# Designing a nanobody against adenosylmethionine decarboxylase

The target is adenosylmethionine decarboxylase, an enzyme of polyamine biosynthesis. Its site is mostly helical and mixes acidic side chains with hydrophobic ones.

Target sequence: MDTFGPHLTLDLNDCNPEKLSDFDLVFEVLDQLPDMIGMTKITQPYVFKYSGLVPEDKGITGFVVIAESHISIHTFQEKNYVFIDLFSCKHFDYEFAQQYLIDVFESKKPTVNVLMRGLDFPREVAEEATKNGKLVMPALAAE

Starting nanobody: EVQLVESGGGVVQPGGSLRLSCVASRIISSKSFYAWYRQTPGNQRDWLATILSSGKQFYADSVKGRFTVSRDNAKNTVYLQMNSLRPEDTALYYCRDVGNNYWGQGTLVTVSS

Predicted structure:
Amino acid sequence: MDTFGPHLTLDLNDCNPEKLSDFDLVFEVLDQLPDMIGMTKITQPYVFKYSGLVPEDKGITGFVVIAESHISIHTFQEKNYVFIDLFSCKHFDYEFAQQYLIDVFESKKPTVNVLMRGLDFPREVAEEATKNGKLVMPALAAE
Amino acid sequence: EVQLVESGGGVVQPGGSLRLSCVASRIISSKSFYAWYRQTPGNQRDWLATILSSGKQFYADSVKGRFTVSRDNAKNTVYLQMNSLRPEDTALYYCRDVGNNYWGQGTLVTVSS
């Protein structure tokens, strides 16, 4: 029984604040990354400036919807921090994706997690999968 | 308002090399991403390579180790150096300004004996 798909989360600390305040950069990342990992956008990116109740919480929030999932980015430019979510039901190279995102925002202290979602997601299984929710992708640890 | 013009395509034998150029009609922003794609008839465009504003490079598995993307901001030009070419590399090659979603007209590469 296969999982539904991987959810990559990045909490990127100590980023370049010029990158985190760059509206066009956030748009470019949301527009390009789906192509780079073999995903199909079903919307264009939506990107917004956000001003919180306190000035140090201002930043840029954006997302793009891909076929069965999404990518989201939330920057905190006064704190040199960005939160990124990349969820997909389709296999993708999350090591590649994480390195791309780290390099884009120039984080010196990244925290990265991959969670396999939908361990019990009902689907028609064409091939056997393990009962441990183990990925069946042939290059799980590969580049 | 950005126009991209690719050049350097042509006919080459297997194992050969070509260097594609992509010239932008205005100064390439130091903050912009550029990418190369290719397309065969009846198929979607395939991503090949991206170069970030920092100069960091990313490649599709199908071309890693054979192709190199680079940029020369002083010349408003992005390059794709293609080595060890194979018949399956035959395609129309496109340069893309990712942030503005502009595409060039394409330059044809044919790899045949």
């Amino acid at each position: 029984m296969d999982t539904f798909g991987p959810h990559l989360t990045l909490d990127l600390n100590d980023c370049n604040p010029e990158k985190l305040s760059d509206f066009d950069l956030v748009f470019e990342v949301l527009d390009q990354l789906p192509d780079m990992i073999g995903m199909t956008k079903i919307t264009q990116p939506y990107v917004f400036k956000y001003s919180g109740l306190v000035p140090e919480d201002k930043g840029i929030t954006g997302f793009v919807v891909i076929a069965e999932s999404h990518i989201s980015i939330h920057t905190f430019q006064e704190k040199n921090y960005v939160f990124i979510d990349l969820f997909s039901c389709k296999h993708f190279d999350y090591e590649f994706a994480q390195q791309y995102l780290i390099d884009v925002f120039e984080s010196k202290k990244p925290t990265v997690n991959v969670l396999m979602r939908g361990l019990d997601f009902p689907r028609e299984v064409a091939e056997e999968a393990t009962k441990n929710g183990k990925l069946v992708m042939p290059a799980l640890a590969a580049e | 308002e950005v126009q991209l013009v690719e050049s350097g395509g042509g006919v080459v034998q297997p194992g050969g090399s070509l260097r594609l150029s992509c010239v932008a009609s205005r100064i390439i922003s130091s903050k912009s991403f550029y990418a190369w794609y290719r397309q065969t008839p009846g198929n979607q465009r395939d991503w090949l390579a991206t170069i970030l504003s920092s100069g960091k490079q990313f490649y599709a598995d199908s071309v890693k180790g054979r192709f190199t993307v680079s940029r020369d901001n002083a010349k408003n030009t992005v390059y794709l150096q293609m080595n060890s070419l194979r018949p399956e590399d035959t395609a129309l090659y496109y340069c893309r300004d990712v942030g503005n979603n502009y595409w060039g007209q394409g330059t044809l590469v044919t790899v045949s004996s």

Numbering is sequential along each chain, not an antibody scheme. All structures and effects here come from computational prediction, and none is measured.

Initially, the binder's CDR1 faces target L25 and E28, CDR2 faces target Y100 and D103, and CDR3 faces target E28 and D31. Changes always refer to the binder, and each design is built from and compared with the best design so far.

## K31R/F33N

With K31R/F33N in CDR1, predicted affinity rises. K31 only grazes the target, whereas R31 forms a salt bridge with target E18. F33 packs against target L25, E28, V29, Y100 and V104; N33 keeps only E28 but hydrogen-bonds to it. Polar contacts may suit this acidic area, though neither change is isolated. Both carry forward.

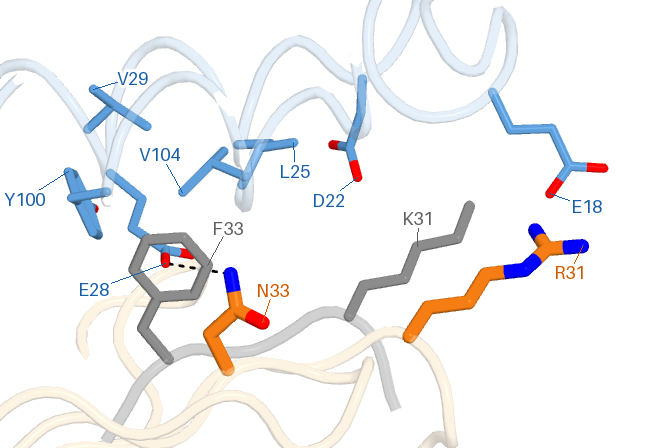
K31R/F33N, with old side chains gray, new ones orange and target residues, including E18 and E28, blue. Each close-up shows one of several predicted models, with close polar atoms joined by dashes; the text goes by what most predictions agree on, which may be fewer bonds.

## G99N

G99N in CDR3 scores far below the best design so far. The glycine backbone hydrogen-bonds to target E28, while asparagine merely brushes target D24, apparently losing that bond without a useful replacement.

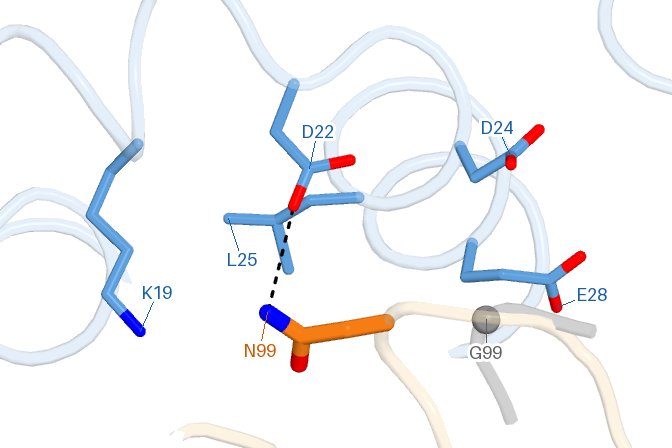
G99N beside target D24 and E28.

## R31T/N33T

The predicted effect of R31T/N33T is strongly negative. T31 loses the bridge to target E18, and T33 has no stable contact in place of the bond to target E28. Framework Y37 also loses its hydrogen bond to target D35. Threonine may lack the necessary reach.

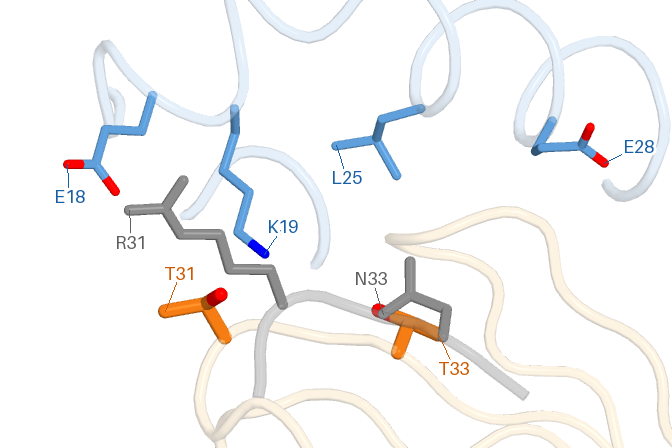
R31T/N33T near target E18, K19 and E28.

## L52K/G99K

L52K/G99K makes predicted affinity fall sharply. Beforehand, L52 in CDR2 rests against target D103 and V104, and G99 bonds to target E28. The variant cannot be placed reliably, so its contacts are unknown. A charge beside hydrophobic target V104 is one plausible cost.

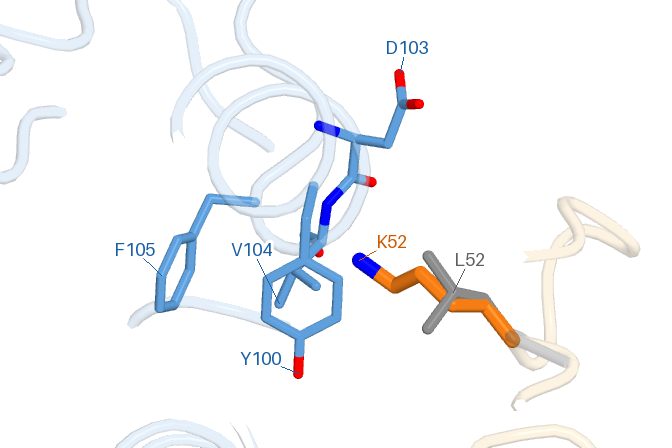
L52K overlaid on the earlier pose, near target Y100, D103 and V104.

## R31K/N33E

R31K/N33E scores far below the best design so far. Lysine preserves the bridge to target E18, but E33 loses the hydrogen bond to target E28. Repulsion between those two glutamates is a likely problem, despite added packing of binder L52 against target Y100.

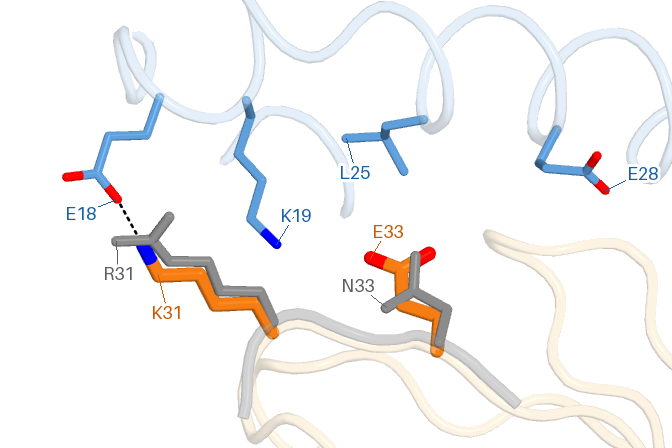
R31K/N33E with target E18, L25 and E28.

## T50A/Y59R

For T50A/Y59R in CDR2, the predicted effect is large and negative. T50 hydrogen-bonds to target Q32, while Y59 hardly meets target F96. No reliable arrangement emerges for the variant. Removing the threonine hydroxyl may matter, but the changes cannot be separated.

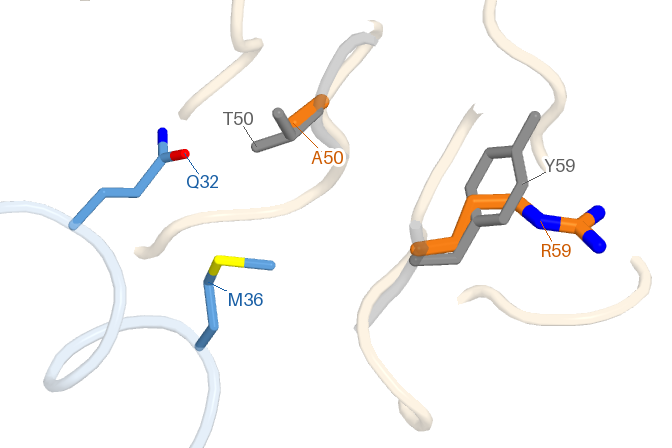
T50A/Y59R overlaid on the earlier pose, with target Q32 and M36.

## G99R

Predicted affinity rises with G99R. The backbone bond to target E28 gives way to a salt bridge with target D22 and packing against target D24. Unlike asparagine, arginine seems to have the length and charge to use these acids. It carries forward.

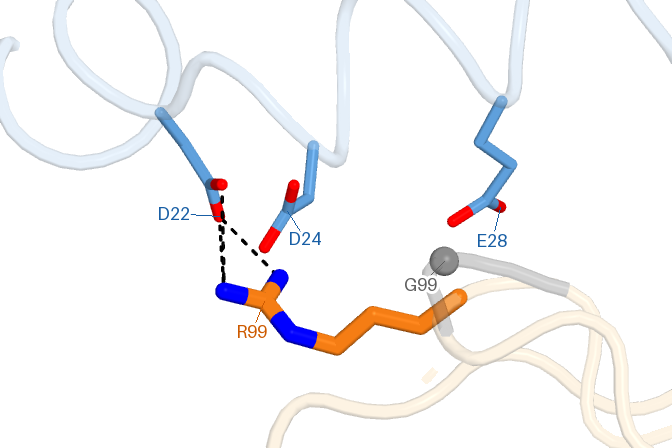
G99R among target D22, D24 and E28.

## R31N/R99N

R31N/R99N scores far below the best design so far. The bridges to target E18 and D22 disappear, and binder N33 loses its hold on target E28. Short, neutral amides appear to be poor substitutes, even though binder R96 gains a bridge to target E28.

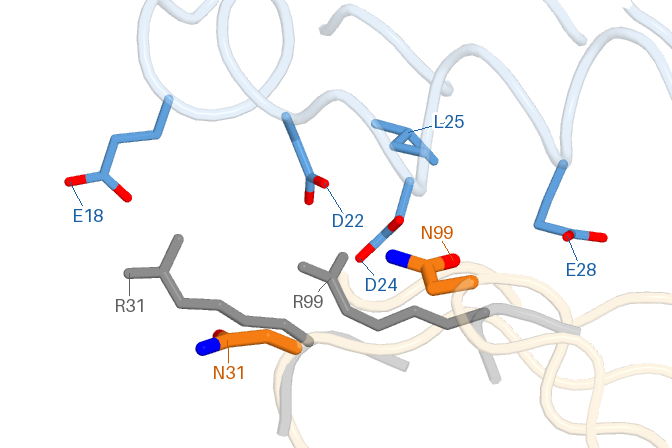
R31N/R99N near target E18, D22 and E28.

## S53D

S53D in CDR2 leaves predicted affinity about level. A hydrogen bond to target K19 becomes a salt bridge, but the aspartate also sits near target E106, so attraction and repulsion may cancel. Serine stays.

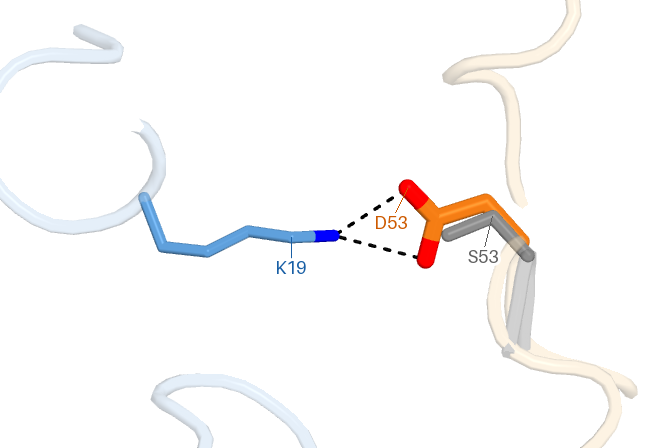
S53D beside target K19.

## Y59Q/R99K

With Y59Q/R99K, predicted affinity falls. Binder position 59 only skims target F96 either way. K99 still lies against target D24 but lacks the bridge to target D22, suggesting that positive charge alone does not replace arginine's reach and geometry.

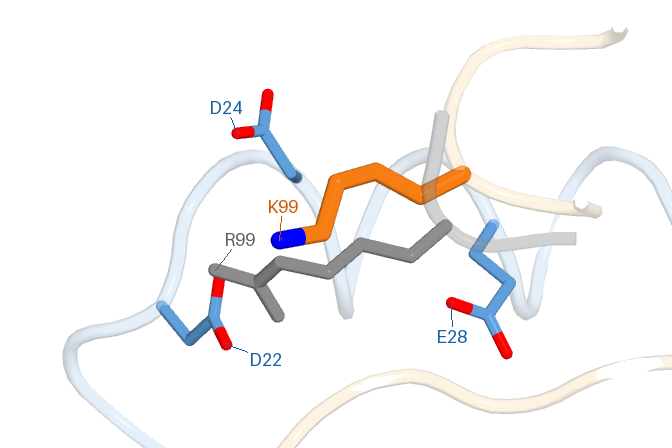
R99K with target D22, D24 and E28.

## R31Q/V98I

R31Q/V98I has a negative predicted effect. Q31 gives up the bridge to target E18, while I98 in CDR3 packs against target E28 and Q32 as valine does. Target E28 gains bonds to binder R99 but loses packing with binder N33. These mixed shifts single out neither change.

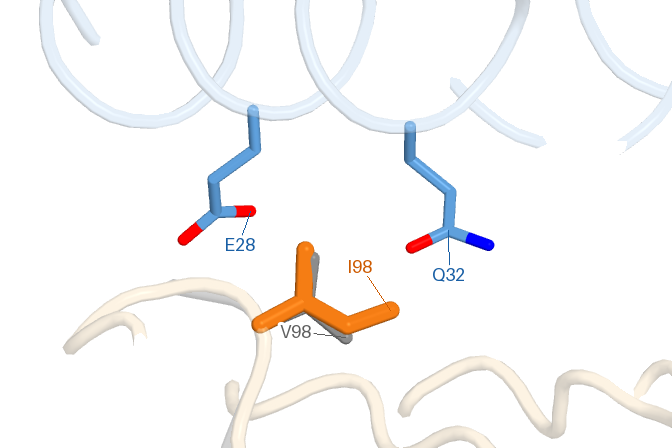
V98I beside target E28 and Q32.

## K56S/V98L

K56S/V98L scores above the best design so far, and both changes carry forward. In CDR2, S56 trades lysine's salt bridge with target D103 for a hydrogen bond, still packing there. L98 keeps valine's partners, target E28 and Q32. A better fit is possible, but the contacts do not clearly explain the gain.

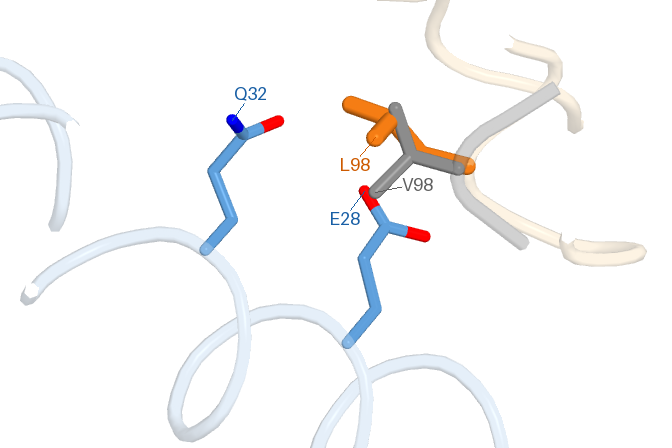
V98L beside target E28 and Q32.

## R96T/R99I

Predicted affinity falls steeply with R96T/R99I. The arginines' bridges to target D31 and D22 both vanish: T96 makes no lasting contact, and I99 only leans on target D24. Removing both charges probably leaves CDR3 poorly matched to this acidic surface.

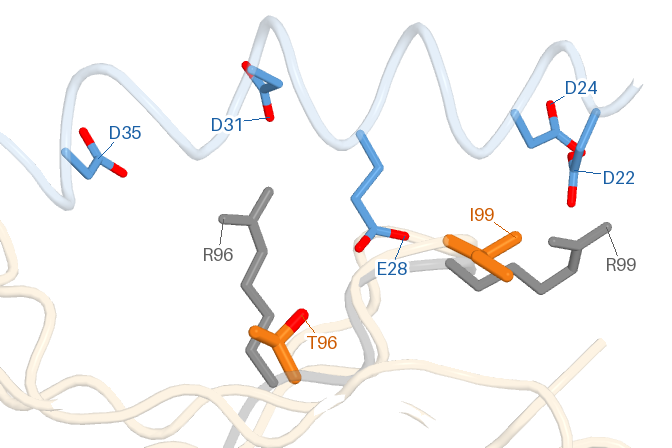
R96T/R99I near target D22, D24 and D31.

## R31L/L98G

The predicted effect of R31L/L98G is roughly neutral, and neither change is kept. R31, which by now bridges to target D22, and L98, packed against target E28 and Q32, give way to glancing contacts. Binder Y37 gains packing with target D35, while binder F58 loses it with target M36. The contacts do not explain this tolerance.

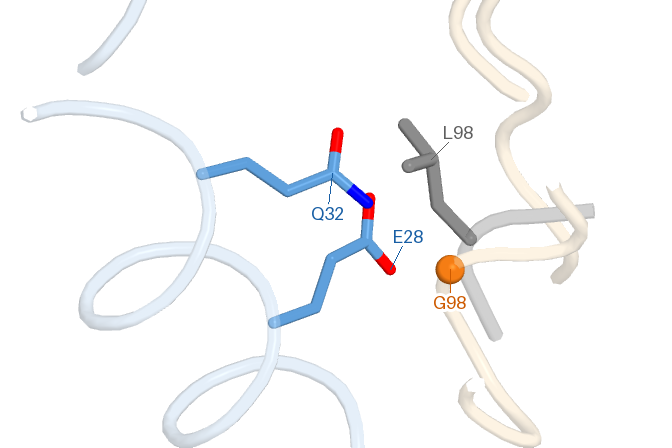
L98G with target E28 and Q32.

## S53D in the S56/L98 background

S53D again scores about even with the best design so far and is not kept. As before, the hydrogen bond to target K19 becomes a salt bridge, whose benefit nearby target E106 may offset.

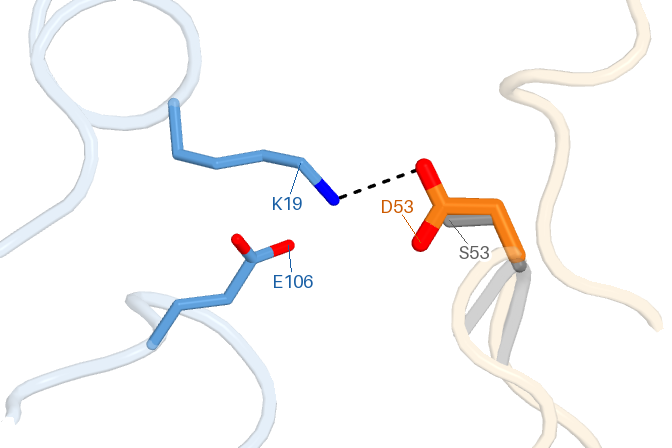
S53D with target K19 and E106.

## F58D

F58D in CDR2 has a strongly negative predicted effect. The phenylalanine ring lies across target M36, F96, Q99, Y100 and D103, and the variant has no dependable placement. Aspartate presumably sacrifices that packing while bringing charge to a largely hydrophobic patch bordered by an acid.

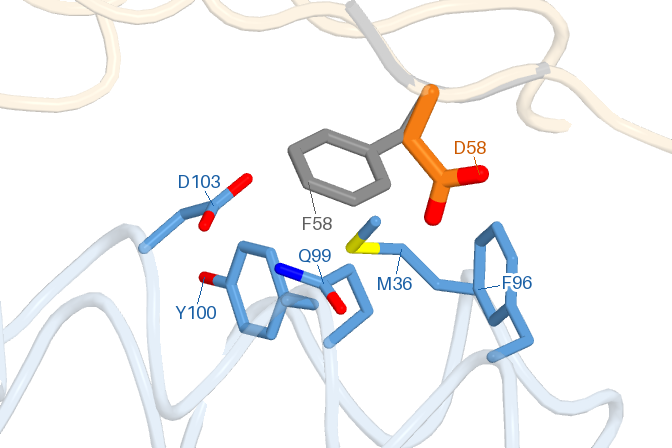
F58D overlaid on the earlier pose, among target M36, F96, Y100 and D103.

## F58Y/L98A

Predicted affinity falls with F58Y/L98A. Y58 retains most of the ring's packing and hydrogen-bonds to target D103 and the backbone of target Q99, but binder S56 loses its contacts with D103. A98 reaches target E28 but no longer Q32. Elsewhere, binder R31 regains its bridge to target E18, and binder Y37 packs against target D35. Since glycine at 98 is tolerated alongside R31L, tyrosine displacing S56 is a plausible but unproven cause.

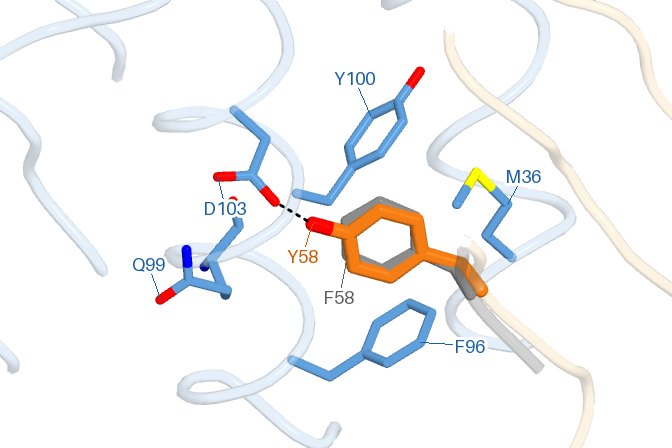
F58Y among target M36, F96, Q99, Y100 and D103.

## What this target wants from a binder

The best design overall carries K31R/F33N/K56S/V98L/G99R. It scores far above the start, with a confidently predicted interface.

Final nanobody: EVQLVESGGGVVQPGGSLRLSCVASRIISSRSNYAWYRQTPGNQRDWLATILSSGSQFYADSVKGRFTVSRDNAKNTVYLQMNSLRPEDTALYYCRDLRNNYWGQGTLVTVSS

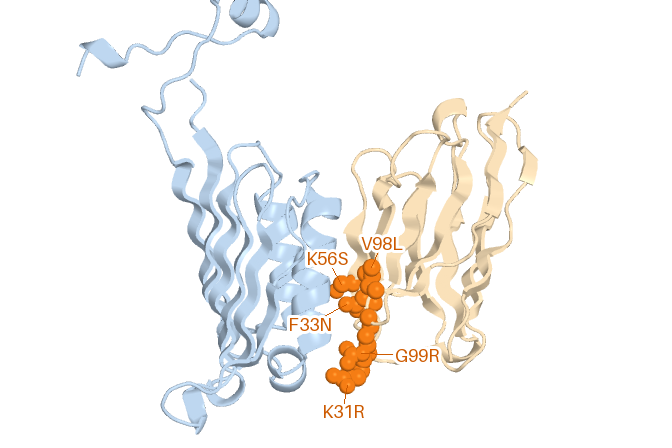
The final complex, with the target pale blue, the binder pale orange and changed side chains as orange spheres.

The predictions favor phenylalanine at binder position 58 against the target's hydrophobic patch, and arginine at 99 reaching target D22. Single changes support both. Paired changes suggest keeping a neutral hydrogen-bond donor, asparagine, at 33, along with threonine at 50, leucine at 52 and arginine at 96. S56 and L98 are favored together, although R31 and L98 can be jointly replaced with little predicted effect. Position 53 accepts serine or aspartate. Framework Y37 and W47 also contact the target but are untested.

The predictions argue against an acid at 58 and probably at 33, asparagine at 99, and removing both CDR3 arginines. Even on this acidic site, they favor charge where it reaches a partner without meeting a like charge, with the hydrophobic packing left intact.